# Nanobody edits against DNA polymerase subunit beta

The target was DNA polymerase subunit beta from Geminocystaceae, possibly a single domain of it.

Target sequence: MLLLSHSEIEQRLKISLNQLFDICQQYNIKEMALFGSILRDDFNNKSDIDFLISFQPNTPQGLLTISKLKSHLESLLNYPVDITIKDSLKDGDNWIRRNEILNTAQTIYE

Starting nanobody, numbered sequentially: QVQLVESGGGLVQAEGSLRLSCLVSGDLFSTNYVGWYRQAPGKQREFVARIGPSGSTFYADSVRGRFTISKDNSKKTLYLQMGSLQPEDTAVYYCRLLSYESYWGQGTQVTVSS

All structures and binding outcomes here were computed, with no affinity measurements behind them.

## Tyrosine 33 to threonine, proline 53 to aspartate, serine 56 to asparagine

This nanobody mutant was predicted to bind far worse than the starting design, which remained the incumbent. In CDR1, Tyr33 had packed against target His6, Glu10, Leu17, Asn18 and Phe21, with its hydroxyl available for hydrogen bonding. In CDR2, Pro53 had rested on target His6 and Ser7, and Ser56 had hydrogen-bonded to target Asn18. No reliable pose emerged, but aspartate may have been repelled by target Glu10.

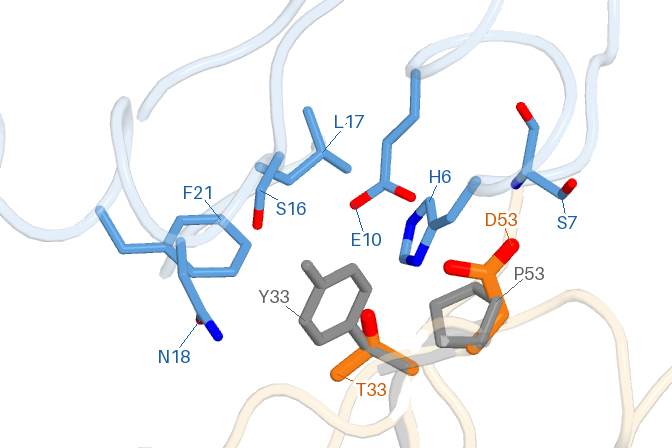
Tyrosine 33 to threonine and proline 53 to aspartate on the incumbent's pose, with old side chains gray, new ones orange, and target residues including His6, Glu10 and Phe21 blue. The close-ups each come from a single predicted structure, whose polar contacts are dashed; a bond that most other predictions lack is treated as absent in the text.

## Tyrosine 33 to threonine, serine 56 to histidine

The pair was expected to hurt binding greatly and was dropped. Histidine put a bulky ring where Ser56 had bonded to target Asn18, while threonine shortened the reach of position 33. With the mutant's placement uncertain, neither edit could be singled out.

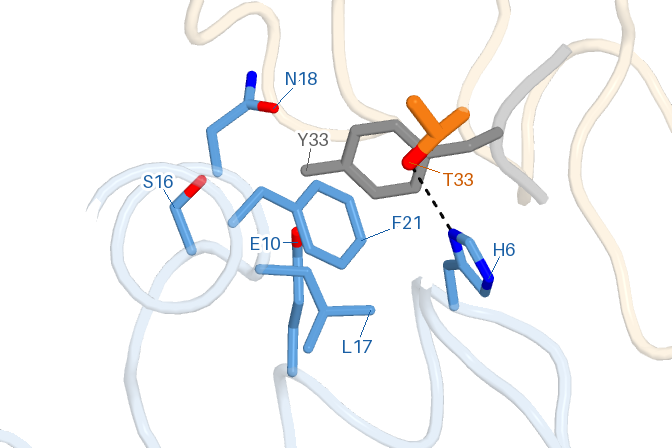
Tyrosine 33 to threonine beside target His6, Asn18 and Phe21.

## Proline 53 to isoleucine, leucine 98 to histidine

Much weaker binding was predicted, and the incumbent stayed. Leu98 in CDR3 had packed against target Thr107 and Ile108, a strand surface that may suit an aliphatic side chain better than a polar ring. Isoleucine also removed proline's backbone constraint beside target His6. The complex could not be modelled reliably.

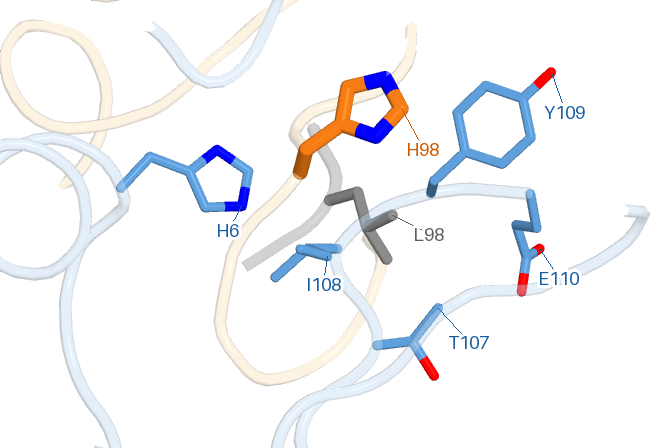
Leucine 98 to histidine on the incumbent's pose, near target His6, Thr107 and Ile108.

## Tyrosine 33 to histidine, phenylalanine 58 to valine, leucine 98 to aspartate

These edits were predicted to impair binding severely and were discarded. They shrank both Tyr33 and CDR2's Phe58, which had lain against target Asp22 and Gln25. Burying aspartate against target Ile108 would plausibly be costly, although no dependable structure supported this.

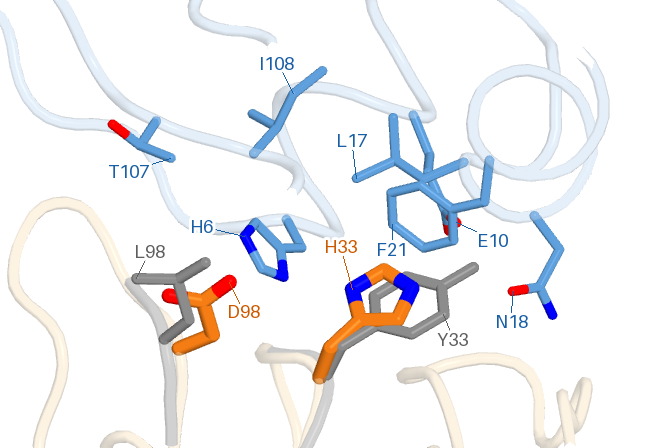
Tyrosine 33 to histidine and leucine 98 to aspartate on the incumbent's pose, with target His6, Phe21 and Ile108.

## Threonine 31 to isoleucine, tyrosine 33 to glutamate, arginine 50 to serine

This mutant was also predicted to bind far worse, and the incumbent stood. Thr31 in CDR1 had made backbone hydrogen bonds with target His6 and Ser7, and Arg50 in CDR2 had packed against target Phe21. No clear pose resulted; serine was probably too short to replace arginine, and glutamate brought like charge toward target Glu10.

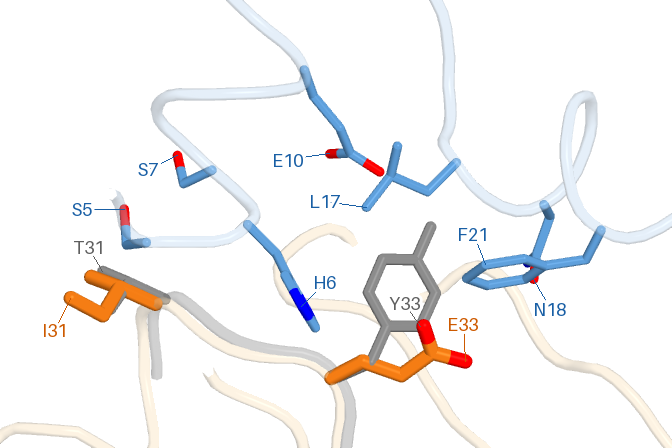
Tyrosine 33 to glutamate and threonine 31 to isoleucine on the incumbent's pose, with target Ser7, Glu10 and Phe21.

## Serine 30 to histidine, serine 56 to glycine, phenylalanine 58 to asparagine

The mutant was predicted to bind far better and became the incumbent. Asn58 hydrogen-bonded to target Gln25, suggesting that an amide suited this polar helix face better than a phenyl ring. Gly56 gave up serine's bond to target Asn18, and His30 in CDR1, where serine had made no lasting contact, only grazed target Ser7.

Elsewhere, Arg50 gained packing on target Tyr109, and the Thr31 and Tyr59 backbones gained bonds to target Ser7 and Gln25, respectively. Tyr33 stopped packing on target Glu10, as did Pro53 on target Ser7. The benefit could not be assigned to one edit.

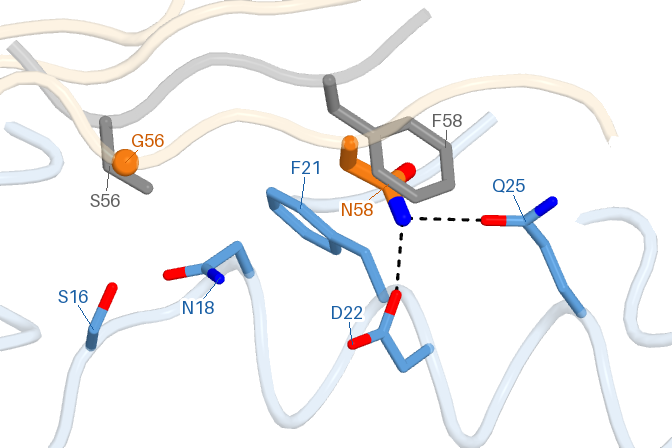
Phenylalanine 58 to asparagine and serine 56 to glycine near target Asn18, Asp22 and Gln25.

## Tyrosine 33 to tryptophan, leucine 98 to glutamine

A large loss of binding was predicted against the new incumbent, which was kept. Tryptophan lacked the hydroxyl with which Tyr33 could bond to target Glu10, Ser16 and Asn18, and glutamine made Leu98's contact with target Ile108 polar. Either might explain the absence of a credible pose.

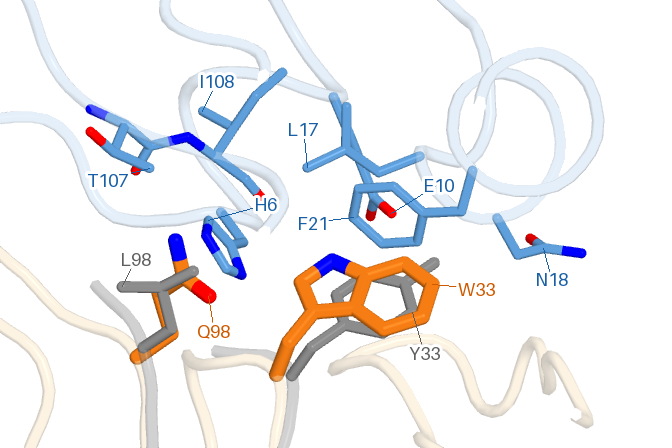
Tyrosine 33 to tryptophan and leucine 98 to glutamine on the incumbent's pose, with target His6, Phe21 and Ile108.

## Serine 54 to tyrosine, serine 99 to glycine

These edits were expected to hurt substantially and were not retained. Tyr54 in CDR2 made a new contact with target Ser7, while CDR3's Gly99, like serine, only brushed the target. Thr31 and Pro53 gained packing, but backbone bonds from Thr31 to target Ser7 and from Leu98 to target His6 disappeared. Those losses may have outweighed the added contact.

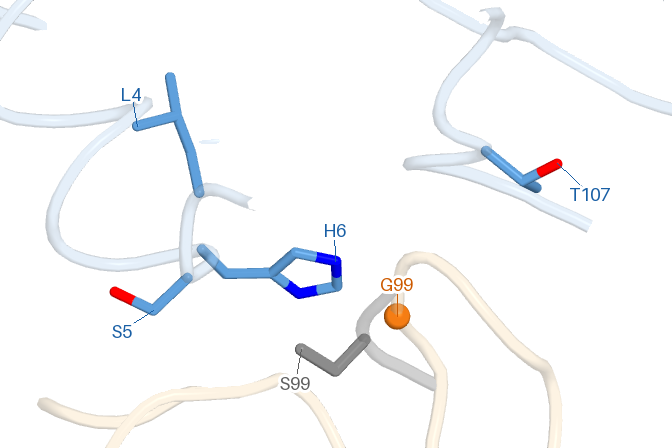
Serine 99 to glycine near target Leu4, Ser5, His6 and Thr107.

## Threonine 31 to glutamate, asparagine 32 to aspartate

The mutant was predicted to bind much more weakly and was set aside. Both CDR1 residues had gripped the start of the target helix, with Asn32 packing on target Ser5 and His6 and bonding to the latter's backbone. No pose was trustworthy, but adjacent negative charges may have been hard to accommodate there.

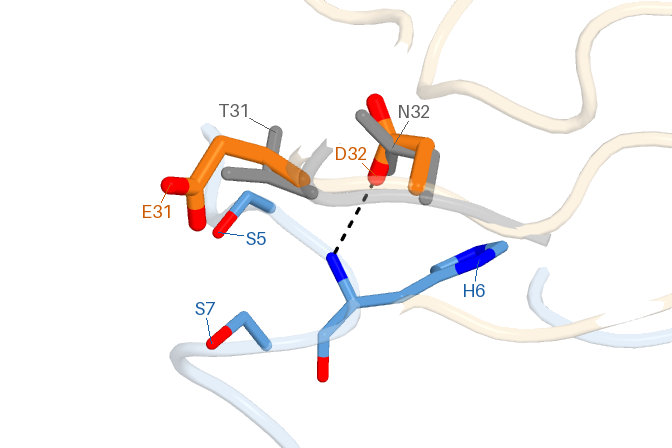
Threonine 31 to glutamate and asparagine 32 to aspartate beside target Ser5, His6 and Ser7.

## Asparagine 32 to tyrosine, tyrosine 33 to alanine

Binding was predicted to be far worse, leaving the incumbent unchanged. Tyrosine replaced the compact amide at target His6, and alanine removed the ring against target Leu17 and Phe21. Crowding beside a cavity was a possible cause, though the geometry remained unresolved.

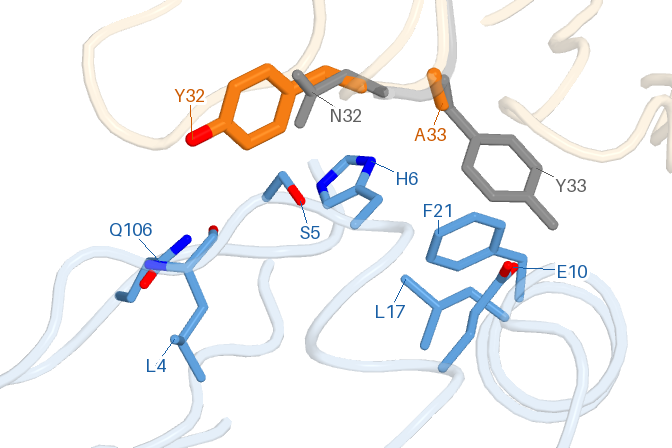
Tyrosine 33 to alanine and asparagine 32 to tyrosine on the incumbent's pose, with target Ser5, His6 and Phe21.

## Proline 53 to threonine, tyrosine 100 to tryptophan

This pair was predicted to improve binding, and both edits were carried forward. In CDR3, Tyr100 had packed against target Leu3 and Gln106; the broader indole also covered target Leu4 and Ser5. Where proline had made only glancing contact, Thr53 packed on target Ser7 and hydrogen-bonded to target Glu10. Either could have helped. Asn58 traded its bond to target Gln25 for one to the target Asn18 backbone, while nanobody Asp61 picked up target Gln25.

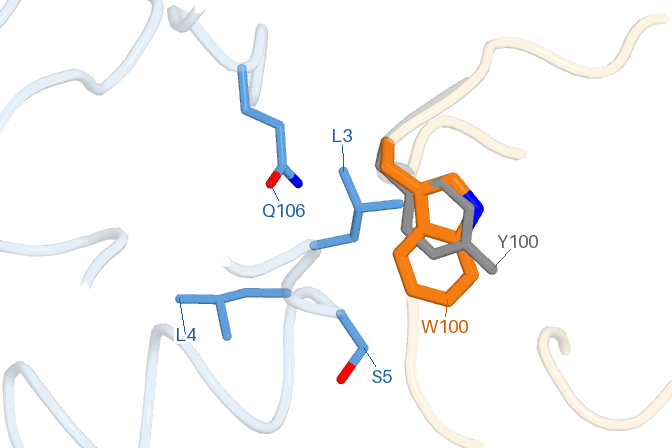
Tyrosine 100 to tryptophan against target Leu3, Leu4, Ser5 and Gln106.

## Tyrosine 33 to threonine, tryptophan 100 to tyrosine

The mutant was predicted to bind worse and did not replace the incumbent. Thr33 bonded to target His6 and packed on target Phe21, but lost tyrosine's contacts with target Glu10, Ser16, Leu17 and Asn18. Tyr100 packed only on target Leu3, and Asp61's bond to target Gln25 vanished. Reduced coverage at either edited site could have been responsible.

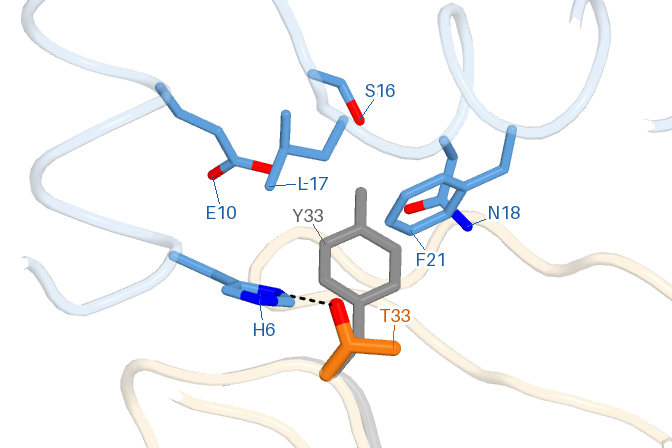
Tyrosine 33 to threonine with target His6, Glu10, Leu17 and Phe21.

## Tyrosine 33 to asparagine, serine 99 to asparagine, tryptophan 100 to serine

Severely impaired binding was predicted, and the edits were dropped. Two aromatic rings gave way to small polar groups, probably sacrificing packing on target Phe21 and Leu3, while the lightly engaged Ser99 was enlarged. No convincing complex was obtained.

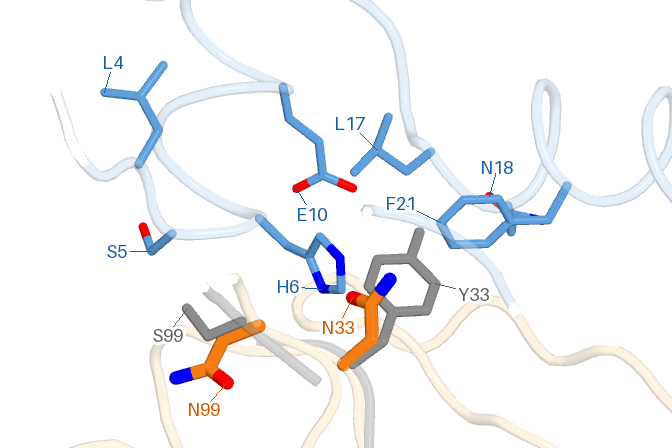
Tyrosine 33 and serine 99 each to asparagine on the incumbent's pose, near target Leu4, His6 and Phe21.

## Tyrosine 33 to phenylalanine, asparagine 58 to phenylalanine

These edits were expected to hurt greatly, so the incumbent remained. Phenylalanine could reproduce neither Tyr33's side-chain bonds, including those to target Glu10 and Ser16, nor Asn58's to target Asn18 and Asp22. Leaving those partners unsatisfied may explain why no firm pose appeared.

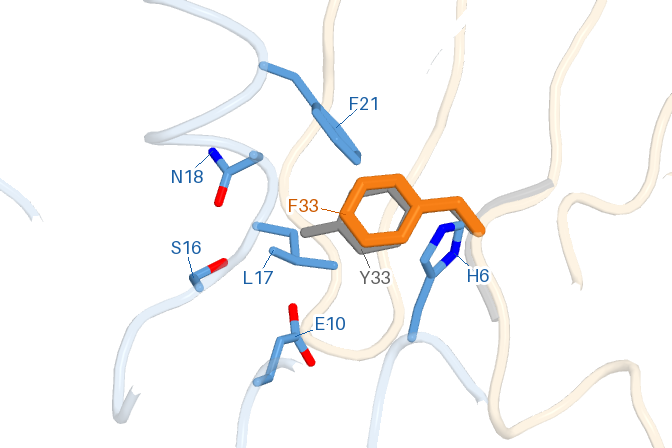
Tyrosine 33 to phenylalanine on the incumbent's pose, with target Glu10, Ser16 and Phe21.

## Tyrosine 33 to histidine, asparagine 58 to glutamine

Far weaker binding was predicted, and neither edit was kept. Both preserved hydrogen-bonding ability but changed reach: histidine was shorter, and glutamine longer. Mismatched distances to target Glu10 or Asp22 were conceivable, but the pose was too uncertain to tell.

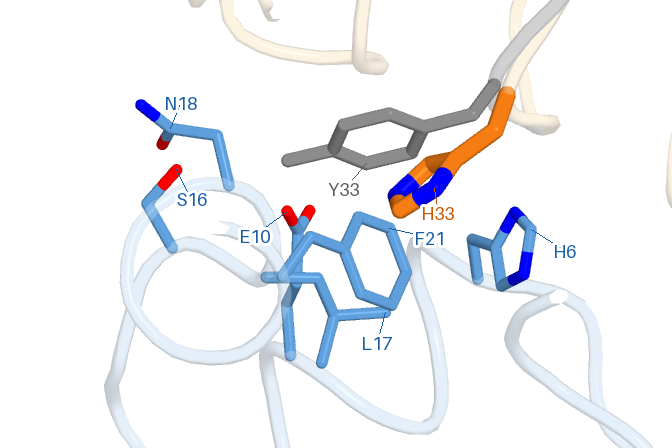
Tyrosine 33 to histidine on the incumbent's pose, with target His6, Glu10 and Asn18.

## Asparagine 32 to arginine, glycine 56 to serine, asparagine 58 to lysine

The mutant was predicted to bind much worse and was discarded. Long cationic chains replaced the short amides bonded to target His6 and Asp22, and serine returned beside target Asn18. Lysine might have paired with target Asp22, but no reliable pose showed it.

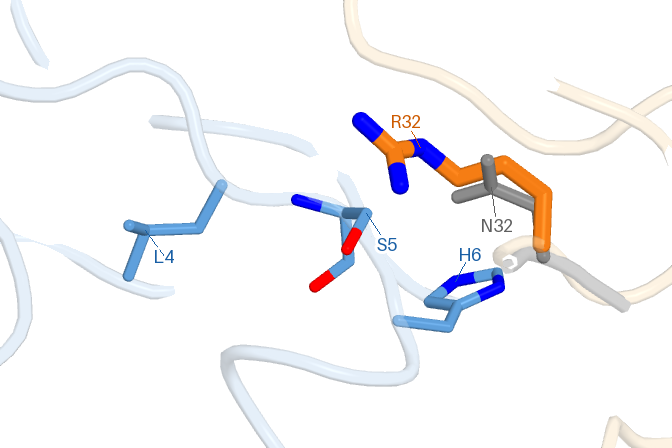
Asparagine 32 to arginine on the incumbent's pose, beside target Leu4, Ser5 and His6.

## Tyrosine 33 to threonine, threonine 53 to proline

Tighter binding was predicted, and this mutant became the incumbent. Thr33 gave up tyrosine's wider network but hydrogen-bonded to target His6 and packed against it and target Phe21. Pro53 packed on target His6, Ser7 and Glu10, while Ser54 took over the bond to target Glu10. Asn58 gained packing on target Phe21, and Leu98 gained target His6 while losing target Tyr109.

The smaller residue may have let its neighbours close around target His6. Every earlier Thr33 mutant had lacked Trp100 and carried other edits, so threonine's value probably depended on its surroundings.

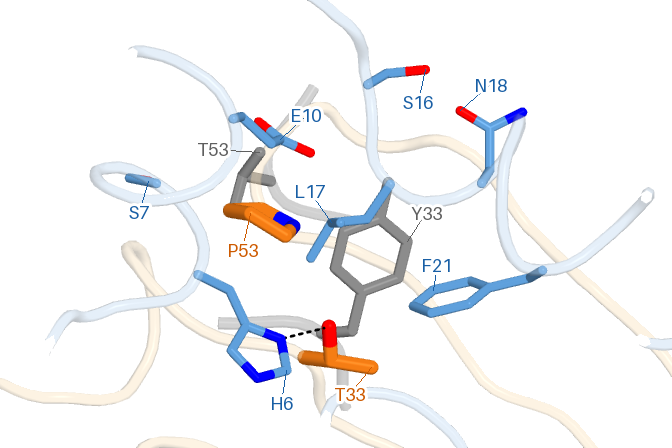
Tyrosine 33 to threonine and threonine 53 to proline around target His6, Ser7, Glu10 and Phe21.

## Asparagine 32 to histidine, arginine 50 to serine

The pair was predicted to impair binding heavily and was not adopted. Arg50 had packed on target Phe21 and Tyr109 and bonded to the target Glu110 backbone, a span probably beyond serine. Histidine may also have disturbed Asn32's bond to target His6. The mutant could not be placed with confidence.

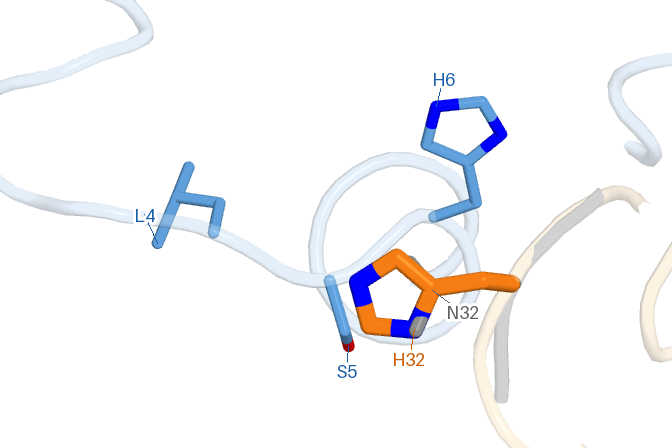
Asparagine 32 to histidine on the incumbent's pose, beside target Leu4, Ser5 and His6.

## Threonine 31 to valine, leucine 98 to lysine

Much worse binding was predicted, and the incumbent held. Valine removed a hydroxyl beside target Ser7, and lysine introduced charge where Leu98 had packed on target His6, Thr107 and Ile108. Burial of that charge was a plausible penalty, although no dependable pose was found.

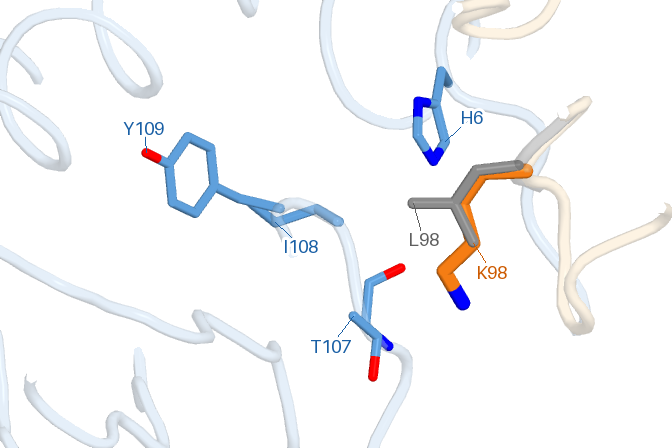
Leucine 98 to lysine on the incumbent's pose, with target His6, Thr107 and Ile108.

## The final design and what the predictions favored

The best design carried serine 30 to histidine, tyrosine 33 to threonine, serine 56 to glycine, phenylalanine 58 to asparagine and tyrosine 100 to tryptophan. It was predicted to bind far better than the start, with a confidently modelled interface.

Final nanobody: QVQLVESGGGLVQAEGSLRLSCLVSGDLFHTNTVGWYRQAPGKQREFVARIGPSGGTNYADSVRGRFTISKDNSKKTLYLQMGSLQPEDTAVYYCRLLSWESYWGQGTQVTVSS

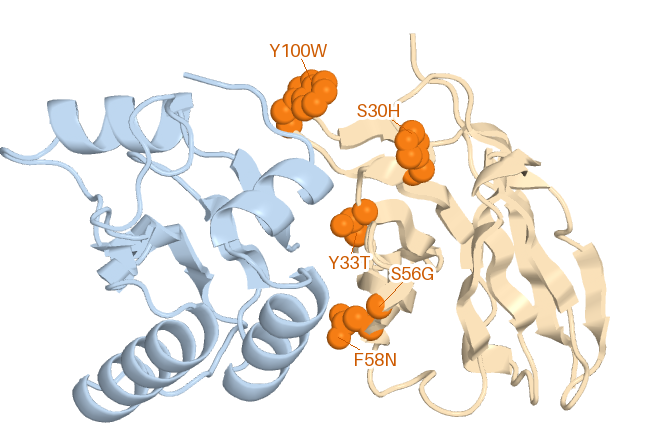
The final complex, with the target pale blue, the nanobody pale orange and side chains differing from the start as orange spheres.

The predictions favored compact residues around target His6 and Ser7: nanobody Thr31, Asn32, Thr33 and Pro53, with backbone hydrogen bonds intact and Ser54 bonding to target Glu10. They favored a short amide at position 58 for target Asp22 and Gln25, alongside Gly56. Aliphatic Leu98 suited target Thr107 and Ile108, and a broad aromatic at position 100 covered target Leu3 to Ser5 and Gln106. Arg50 spanned target Phe21 and Tyr109, while Arg96 formed a salt bridge with target Glu110, a contact no edit probed.

Every mutant combined edits, so individual preferences remained inferences. On that basis, the predictions argued against polar or charged residues at 98, bulk or charge at 32, shortening Arg50 or Trp100, and adding packing at the expense of backbone bonds to target His6 and Ser7.